User: What is the target, and where does the binder sit?

Reply: It is a Sel1 repeat family protein from Gammaproteobacteria. The site is mostly helical, mixing hydrophobic and aromatic patches with charged side chains and loops. All structures and binding effects here are computed predictions, not measurements.

User: The target sequence is: MNFIIKLLRKLSNKPKRLNPEIYQLVAEGSREALIIYVTYCNMHHQEKFDYKLYHKGLLASVEQGNVDSLYEIGYFHANGLMEFPQDYKQAINYFLKAAEQNHSSAMNYLALFHYKGLGVEADEQTMRAWYEKSASLGNADALSNLGNIYTEGLGVELDYVKAKDYFLMAAEKGNANAMNNLSYLYSQGLGVEKDEALADEWLEKAHNTKAEQPVKLGIMNS

The starting design, a 66-residue minibinder, is: MALLRAMRAIVNEGDDDVVEYEGTPEERDAHAYLRLLLRQEPPAVRRAIRAEMRKILREHPDEAYV

The two are predicted to dock like this:
Amino acid sequence: MNFIIKLLRKLSNKPKRLNPEIYQLVAEGSREALIIYVTYCNMHHQEKFDYKLYHKGLLASVEQGNVDSLYEIGYFHANGLMEFPQDYKQAINYFLKAAEQNHSSAMNYLALFHYKGLGVEADEQTMRAWYEKSASLGNADALSNLGNIYTEGLGVELDYVKAKDYFLMAAEKGNANAMNNLSYLYSQGLGVEKDEALADEWLEKAHNTKAEQPVKLGIMNS
Amino acid sequence: MALLRAMRAIVNEGDDDVVEYEGTPEERDAHAYLRLLLRQEPPAVRRAIRAEMRKILREHPDEAYV
């Protein structure tokens, strides 16, 4: 069972006070302790969240080489969260460090930043290069975004056949947006022979995946 | 509880949605942190987590008054 699922189950049953050793483990940068502490404090309003302790723990985790903590600091700077100031240049710095360690979601943020010109000059070739690197690591969201790139011709010549191939790879990894886009391609005969039955199958798969998003073309980073 | 409220929002949100979550800074942080945890998982795992969130919410149908 996934760690997050186990944690949510345990905490939903109104957990007791945290083991005092957890606070020391947070300060020392234990990744699991950091997750437990934040989630517990979100569940239990009796204890105020200590942002100084949390920031110290995150930085200690980074010093130990934890790539997920690098990504999280980047994410907090990108969005101005957890008492980190919104700062796209700082976000890029942390995402680059995470990407150096093959963190594919950090690469997706770097791609998005180059698409939108956030903290950097907009550059669709750099955007695509980052999504390609993330996709090469099996990131389903990056594969779906490459599909979108080829349906829109963003820095490339429009190519529905390439888009379909990328959407297929993303859909096989469970990406519901890619399933919706496959449905659209088959319903319109874009890069494929028009096939309403297959379009309906992909649409049903997307709904059963519970993505809940309407069919649309867009680039979103995870 | 901020966690259960965040779960209620997240089970109705798509993975790629741009979400402005209304609440105190603490409540916004809670929602954003839970989405962050989800986004670190593959889509199939995210679906499993959302399914578990729905089960938990059914077990706590109105914790907004707690």

What does L3M+A48E do to this binder?

Reply: It gives a better predicted binder and becomes the baseline. In helix 1, M3 keeps leucine's packing against target T39, N42 and M43 but loses target L8. In helix 3, E48 only grazes target I5, as alanine does. The contacts offer no clear reason for the gain.

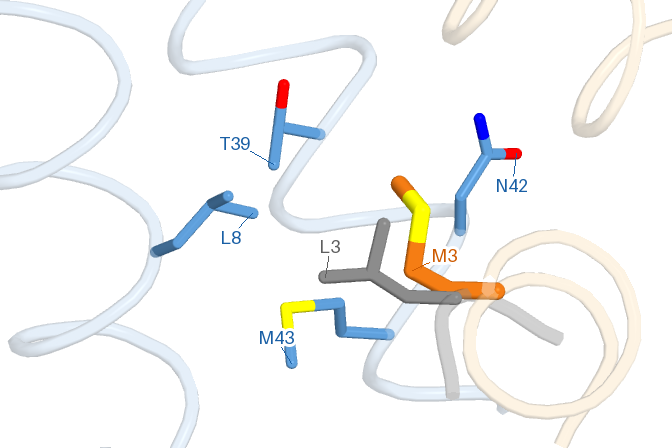
L3M beside target L8, T39, N42 and M43, with the old side chain gray, the new one orange and target residues blue. Each close-up shows one of several predicted models, with close polar atoms joined by dashes; the text counts only contacts that most of the models share.

User: What about D16G+Q40D?

Reply: The calculation disfavors it. Glycine removes the binder loop's hydrogen bond to target N177. In helix 2, Q40 hydrogen-bonds to target R31 and E72, whereas D40 loses these bonds and sits near the negative target D68. Repulsion may contribute, though either mutation could be responsible.

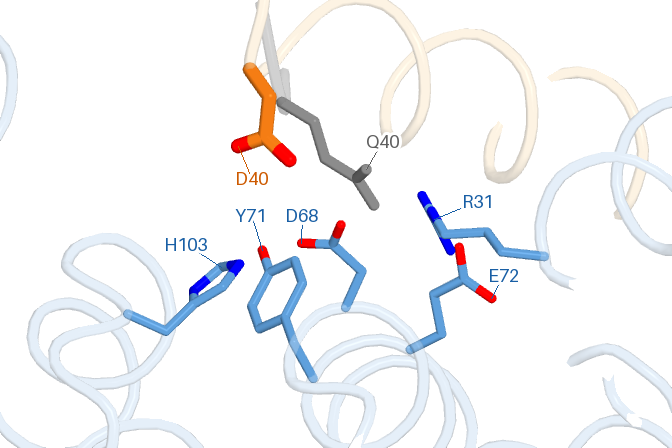
Q40D with target R31, D68, Y71 and E72.

User: And D17E+R39D?

Reply: Predicted binding is about unchanged, so the baseline stays. Binder loop position 17 has no stable target contact either way. In helix 2, position 39 trades its salt bridge with target D141 for a backbone hydrogen bond to target S105, suggesting the bridge is dispensable.

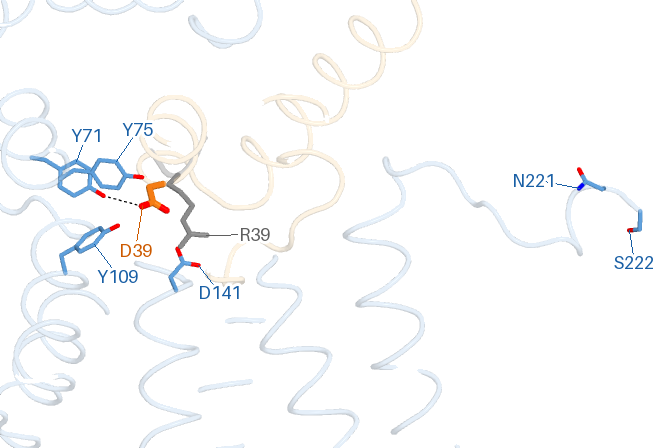
R39D near target Y71, Y109 and D141.

User: How does D29F+E48M fare?

Reply: It is a poorer predicted binder. D29, in helix 2, hydrogen-bonds to target Y51 and the backbone of target M82. Phenylalanine lies against target V38, N42 and M82 but cannot make those bonds. M48 adds contact with target I5, yet the extra packing apparently fails to compensate.

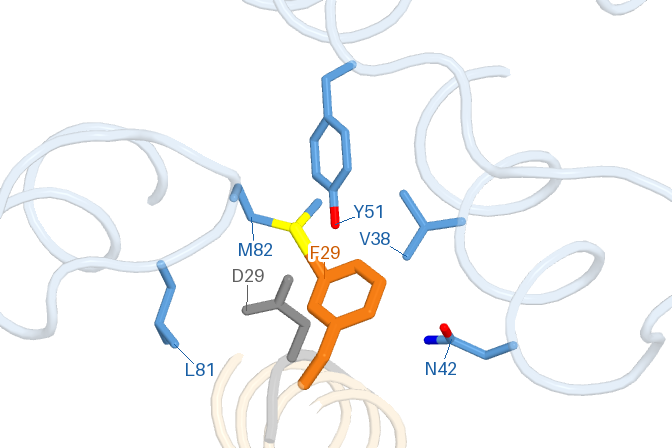
D29F among target V38, N42, Y51 and M82.

User: What happens with R39K+E63I?

Reply: The calculation has no real preference, and neither mutation is kept. Lysine, still positive, preserves the salt bridge to target D141. Isoleucine at binder loop position 63 gives up a bridge to target K14, which therefore seems to matter little.

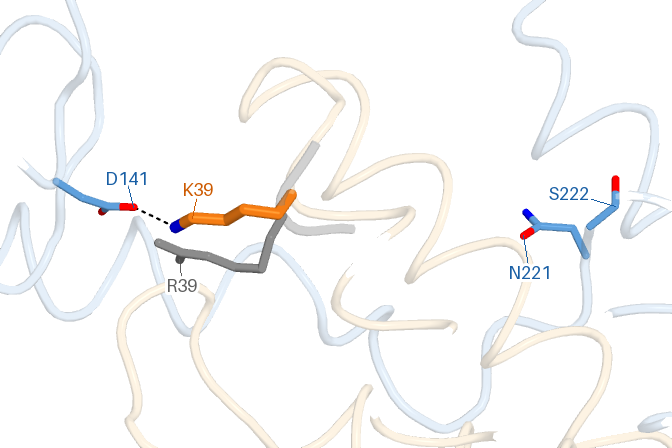
R39K beside target D141.

User: And D15H+E52Y?

Reply: This design is disfavored by the calculation. Binder loop residue D15 has no persistent contact, while E52 in helix 3 rests against target I5 and pairs with target R9. Tyrosine would remove that charge pairing, but the mutant cannot be placed reliably, so the explanation is tentative.

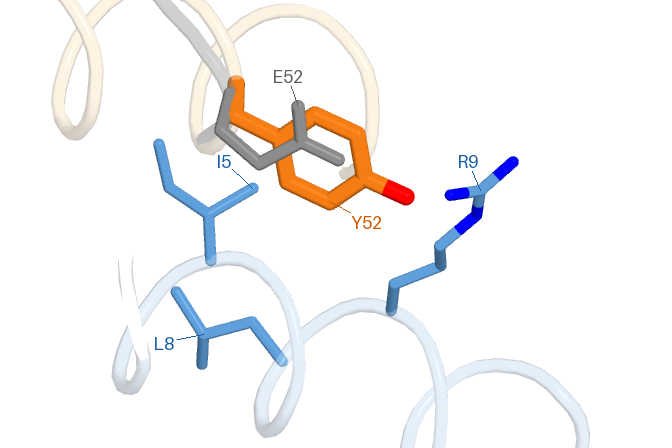
E52Y with target I5, L8 and R9.

User: What about R39I+I56P?

Reply: It is a far poorer predicted binder, with no trustworthy modelled position on the target. Isoleucine cannot keep R39's bridge to target D141. In the baseline, I56 lies against target L8 and S12, and proline there could plausibly distort helix 3, though it is not tested alone.

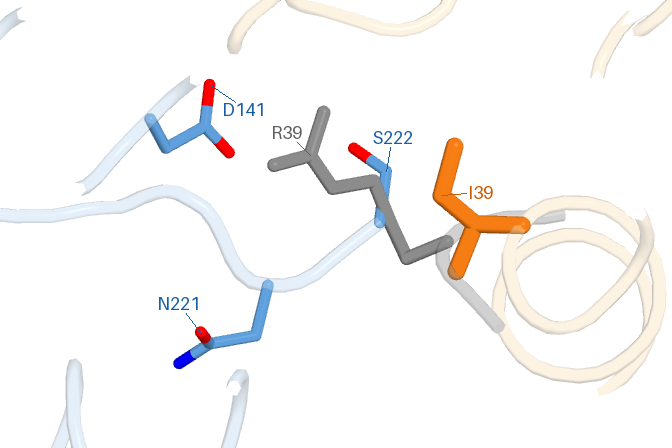
R39I near target D141.

User: How about E48V+E52Q?

Reply: The calculation prefers the baseline. V48 gains packing against target I5, while neutral Q52 reduces the salt bridge with target R9 to a hydrogen bond. Together with the tyrosine design, this hints that binder position 52 benefits from a negative charge.

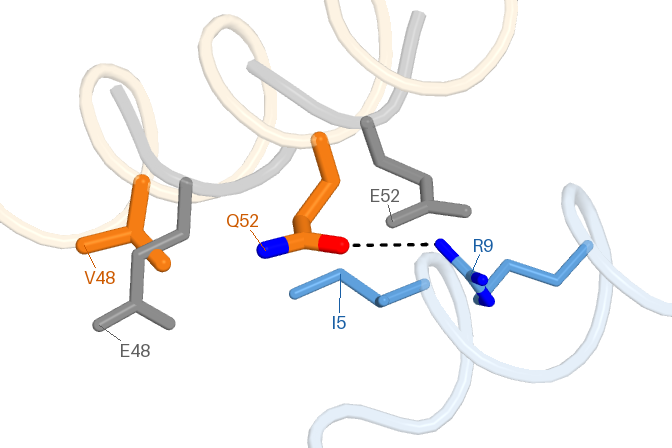
E48V and E52Q beside target I5 and R9.

User: And E13I+R28E?

Reply: The pair is strongly disfavored, and its placement on the target is uncertain. In the baseline, binder loop residue E13 has no lasting contact, and R28 in helix 2 only brushes target L81. Such sparse contacts do not explain the drop.

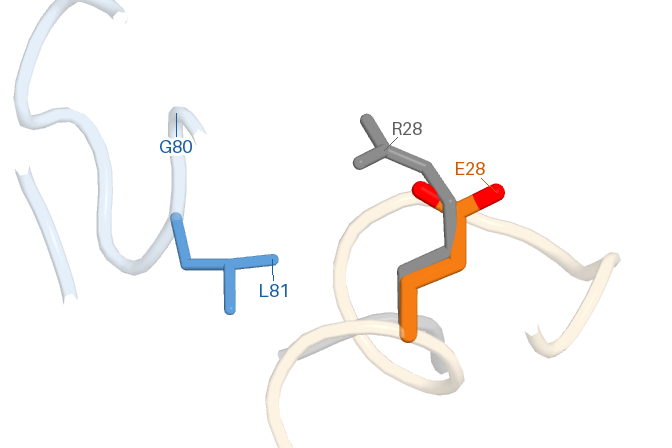
R28E near target G80 and L81.

User: What does V11L+D16K do?

Reply: It is about as good a predicted binder as the baseline, which stays. In helix 1, L11 loses valine's faint contact with target E212. K16 removes a negative charge near target D141 but also the hydrogen bond to target N177, so the effects may cancel.

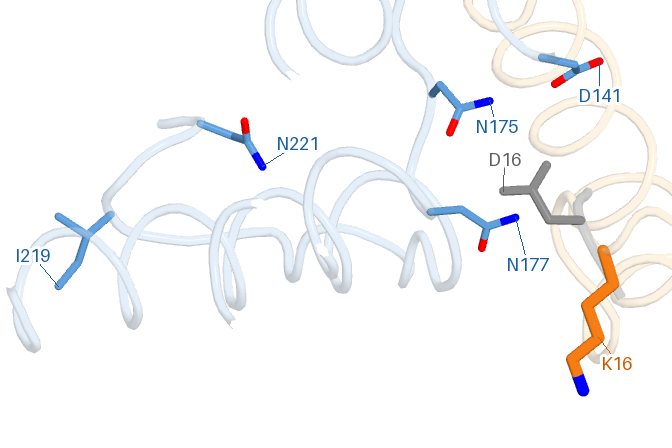
D16K with target D141, N175 and N177.

User: What about M1P+A32G?

Reply: This is a far better predicted binder and becomes the baseline. At the binder's N-terminus, proline loses methionine's packing and backbone hydrogen bond with target H45. In helix 2, G32 keeps a backbone hydrogen bond to target Y75 but loses alanine's contact with target L81. Elsewhere, binder Q40 gains packing against target Y71, and binder P43 against target A140 and N175. Smaller residues may let the binder settle differently, but neither mutation can take the credit alone.

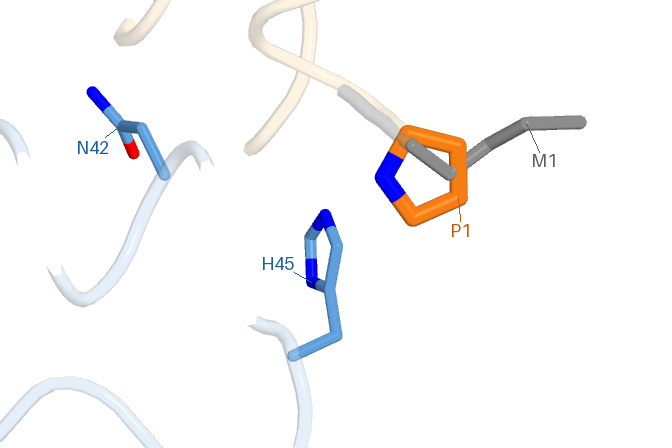
M1P beside target N42 and H45.

User: And G14H+V45Y?

Reply: The result is a poorer predicted binder. H14 adds packing from the binder loop onto target K210 and E212, while Y45 in helix 3 largely loses valine's contact with target N2. The aromatic ring may fit poorly there, or the loop may need glycine's flexibility.

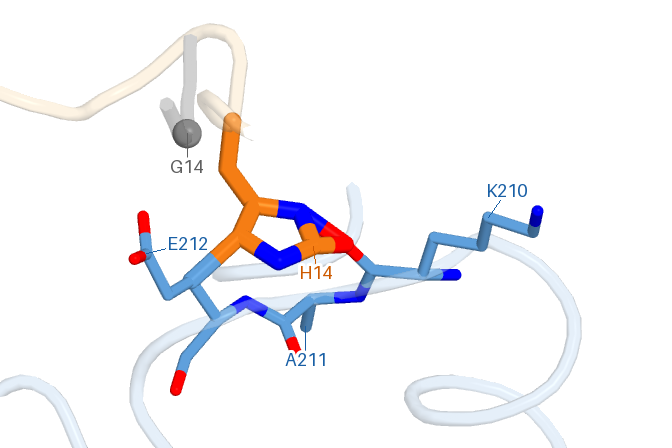
G14H with target K210, A211 and E212.

User: How does E13P+D29E fare?

Reply: The calculation disfavors it heavily. E29 retains aspartate's hydrogen bonds to target Y51 and M82. P13 just skims target K210, and nearby binder D16 loses its contact with target N177. Proline may reshape the loop, or the longer glutamate may shift helix 2.

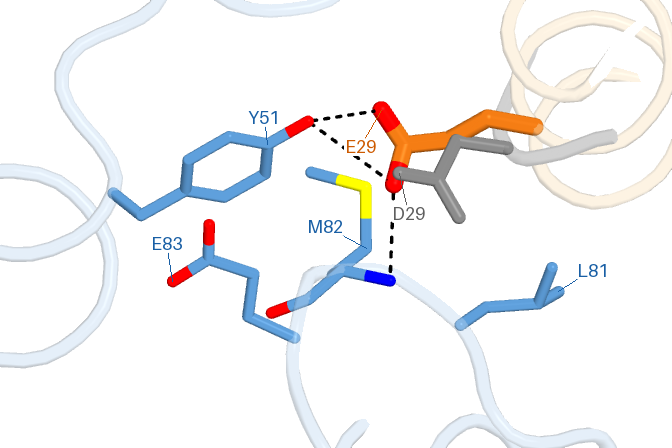
D29E with target Y51, L81 and M82.

User: What happens with G32Y+R47T?

Reply: It is a much poorer predicted binder. Y32 adds packing against target Y75, N79 and L81. In helix 3, the short T47 loses arginine's hydrogen bond to the target G174 backbone and most of its contact with target T209. Lost reach at 47 or added bulk at 32 could be responsible.

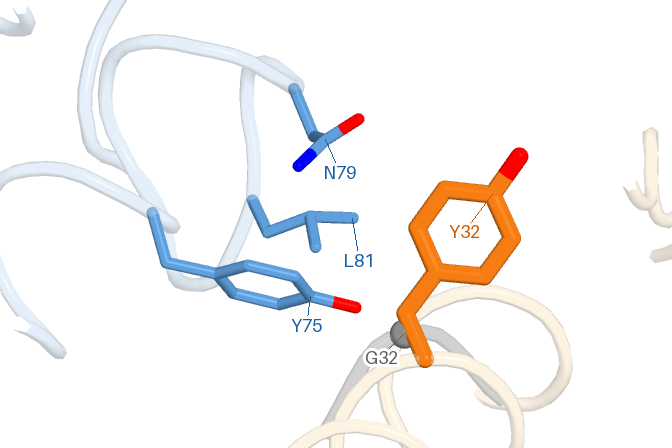
G32Y among target Y75, N79 and L81.

User: And A30L+R39D?

Reply: The calculation favors it, making it the baseline. In helix 2, L30 offers a larger side chain to target N42, which alanine also contacts. D39 keeps the backbone hydrogen bond to target S105 and gains a bond to target Y71, but now faces target D141 with a like charge. R39D brings no gain alongside D17E on an earlier baseline, so leucine or the changed context may matter.

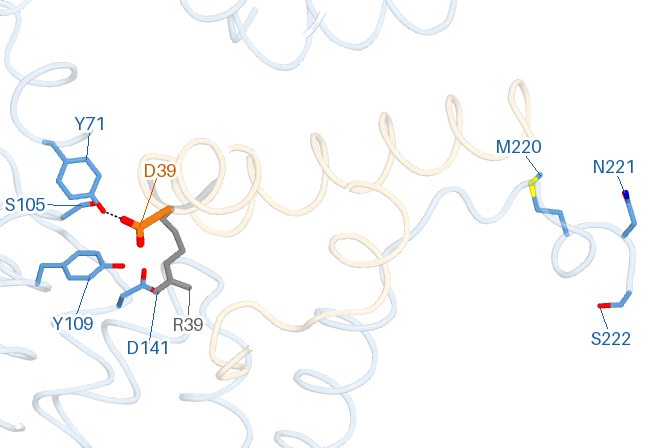
R39D with target Y71, S105 and D141.

User: Which design is best overall?

Reply: That one, carrying M1P+L3M+A30L+A32G+R39D+A48E. It is a far better predicted binder than the start, with a confidently modelled interface.

Its sequence is: PAMLRAMRAIVNEGDDDVVEYEGTPEERDLHGYLRLLLDQEPPAVRREIRAEMRKILREHPDEAYV

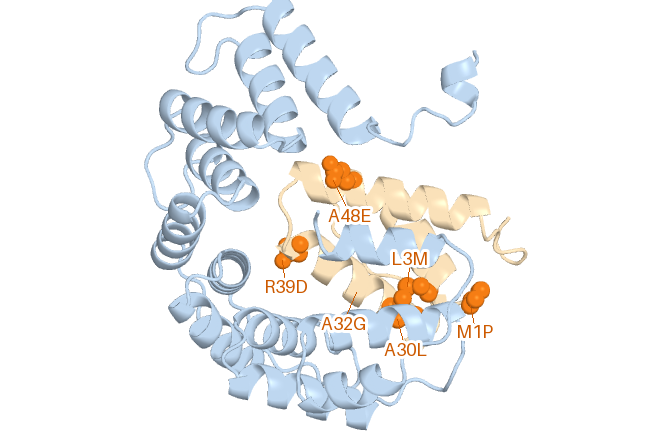
The final complex, with the target pale blue, the binder pale orange and side chains that differ from the start as orange spheres.

User: What does this target want from a binder?

Reply: The predictions favor a hydrophobic core. Binder Y33, L36 and L37 cover target I35, V38, Y71, Y75 and F76, while binder I49, M53 and I56 cover target I4, L8 and L11, although most of these binder positions go untested. Binder M3 and L30 meet target N42.

Around that core, they favor aspartate at binder 29 for target Y51 and M82, glutamine at 40 near target Y71, glutamate at 52 for target R9, and arginine at 47 reaching target G174. Binder R46 pairs with target D141, while position 39 tolerates either charge. The largest gain comes with proline at 1 and glycine at 32.

Since all mutations come in pairs, the cautions are inferences. The predictions argue against trading polar contacts for bulk, placing an acid near target D68, putting proline in helix 3, and introducing isoleucine or proline at binder 13.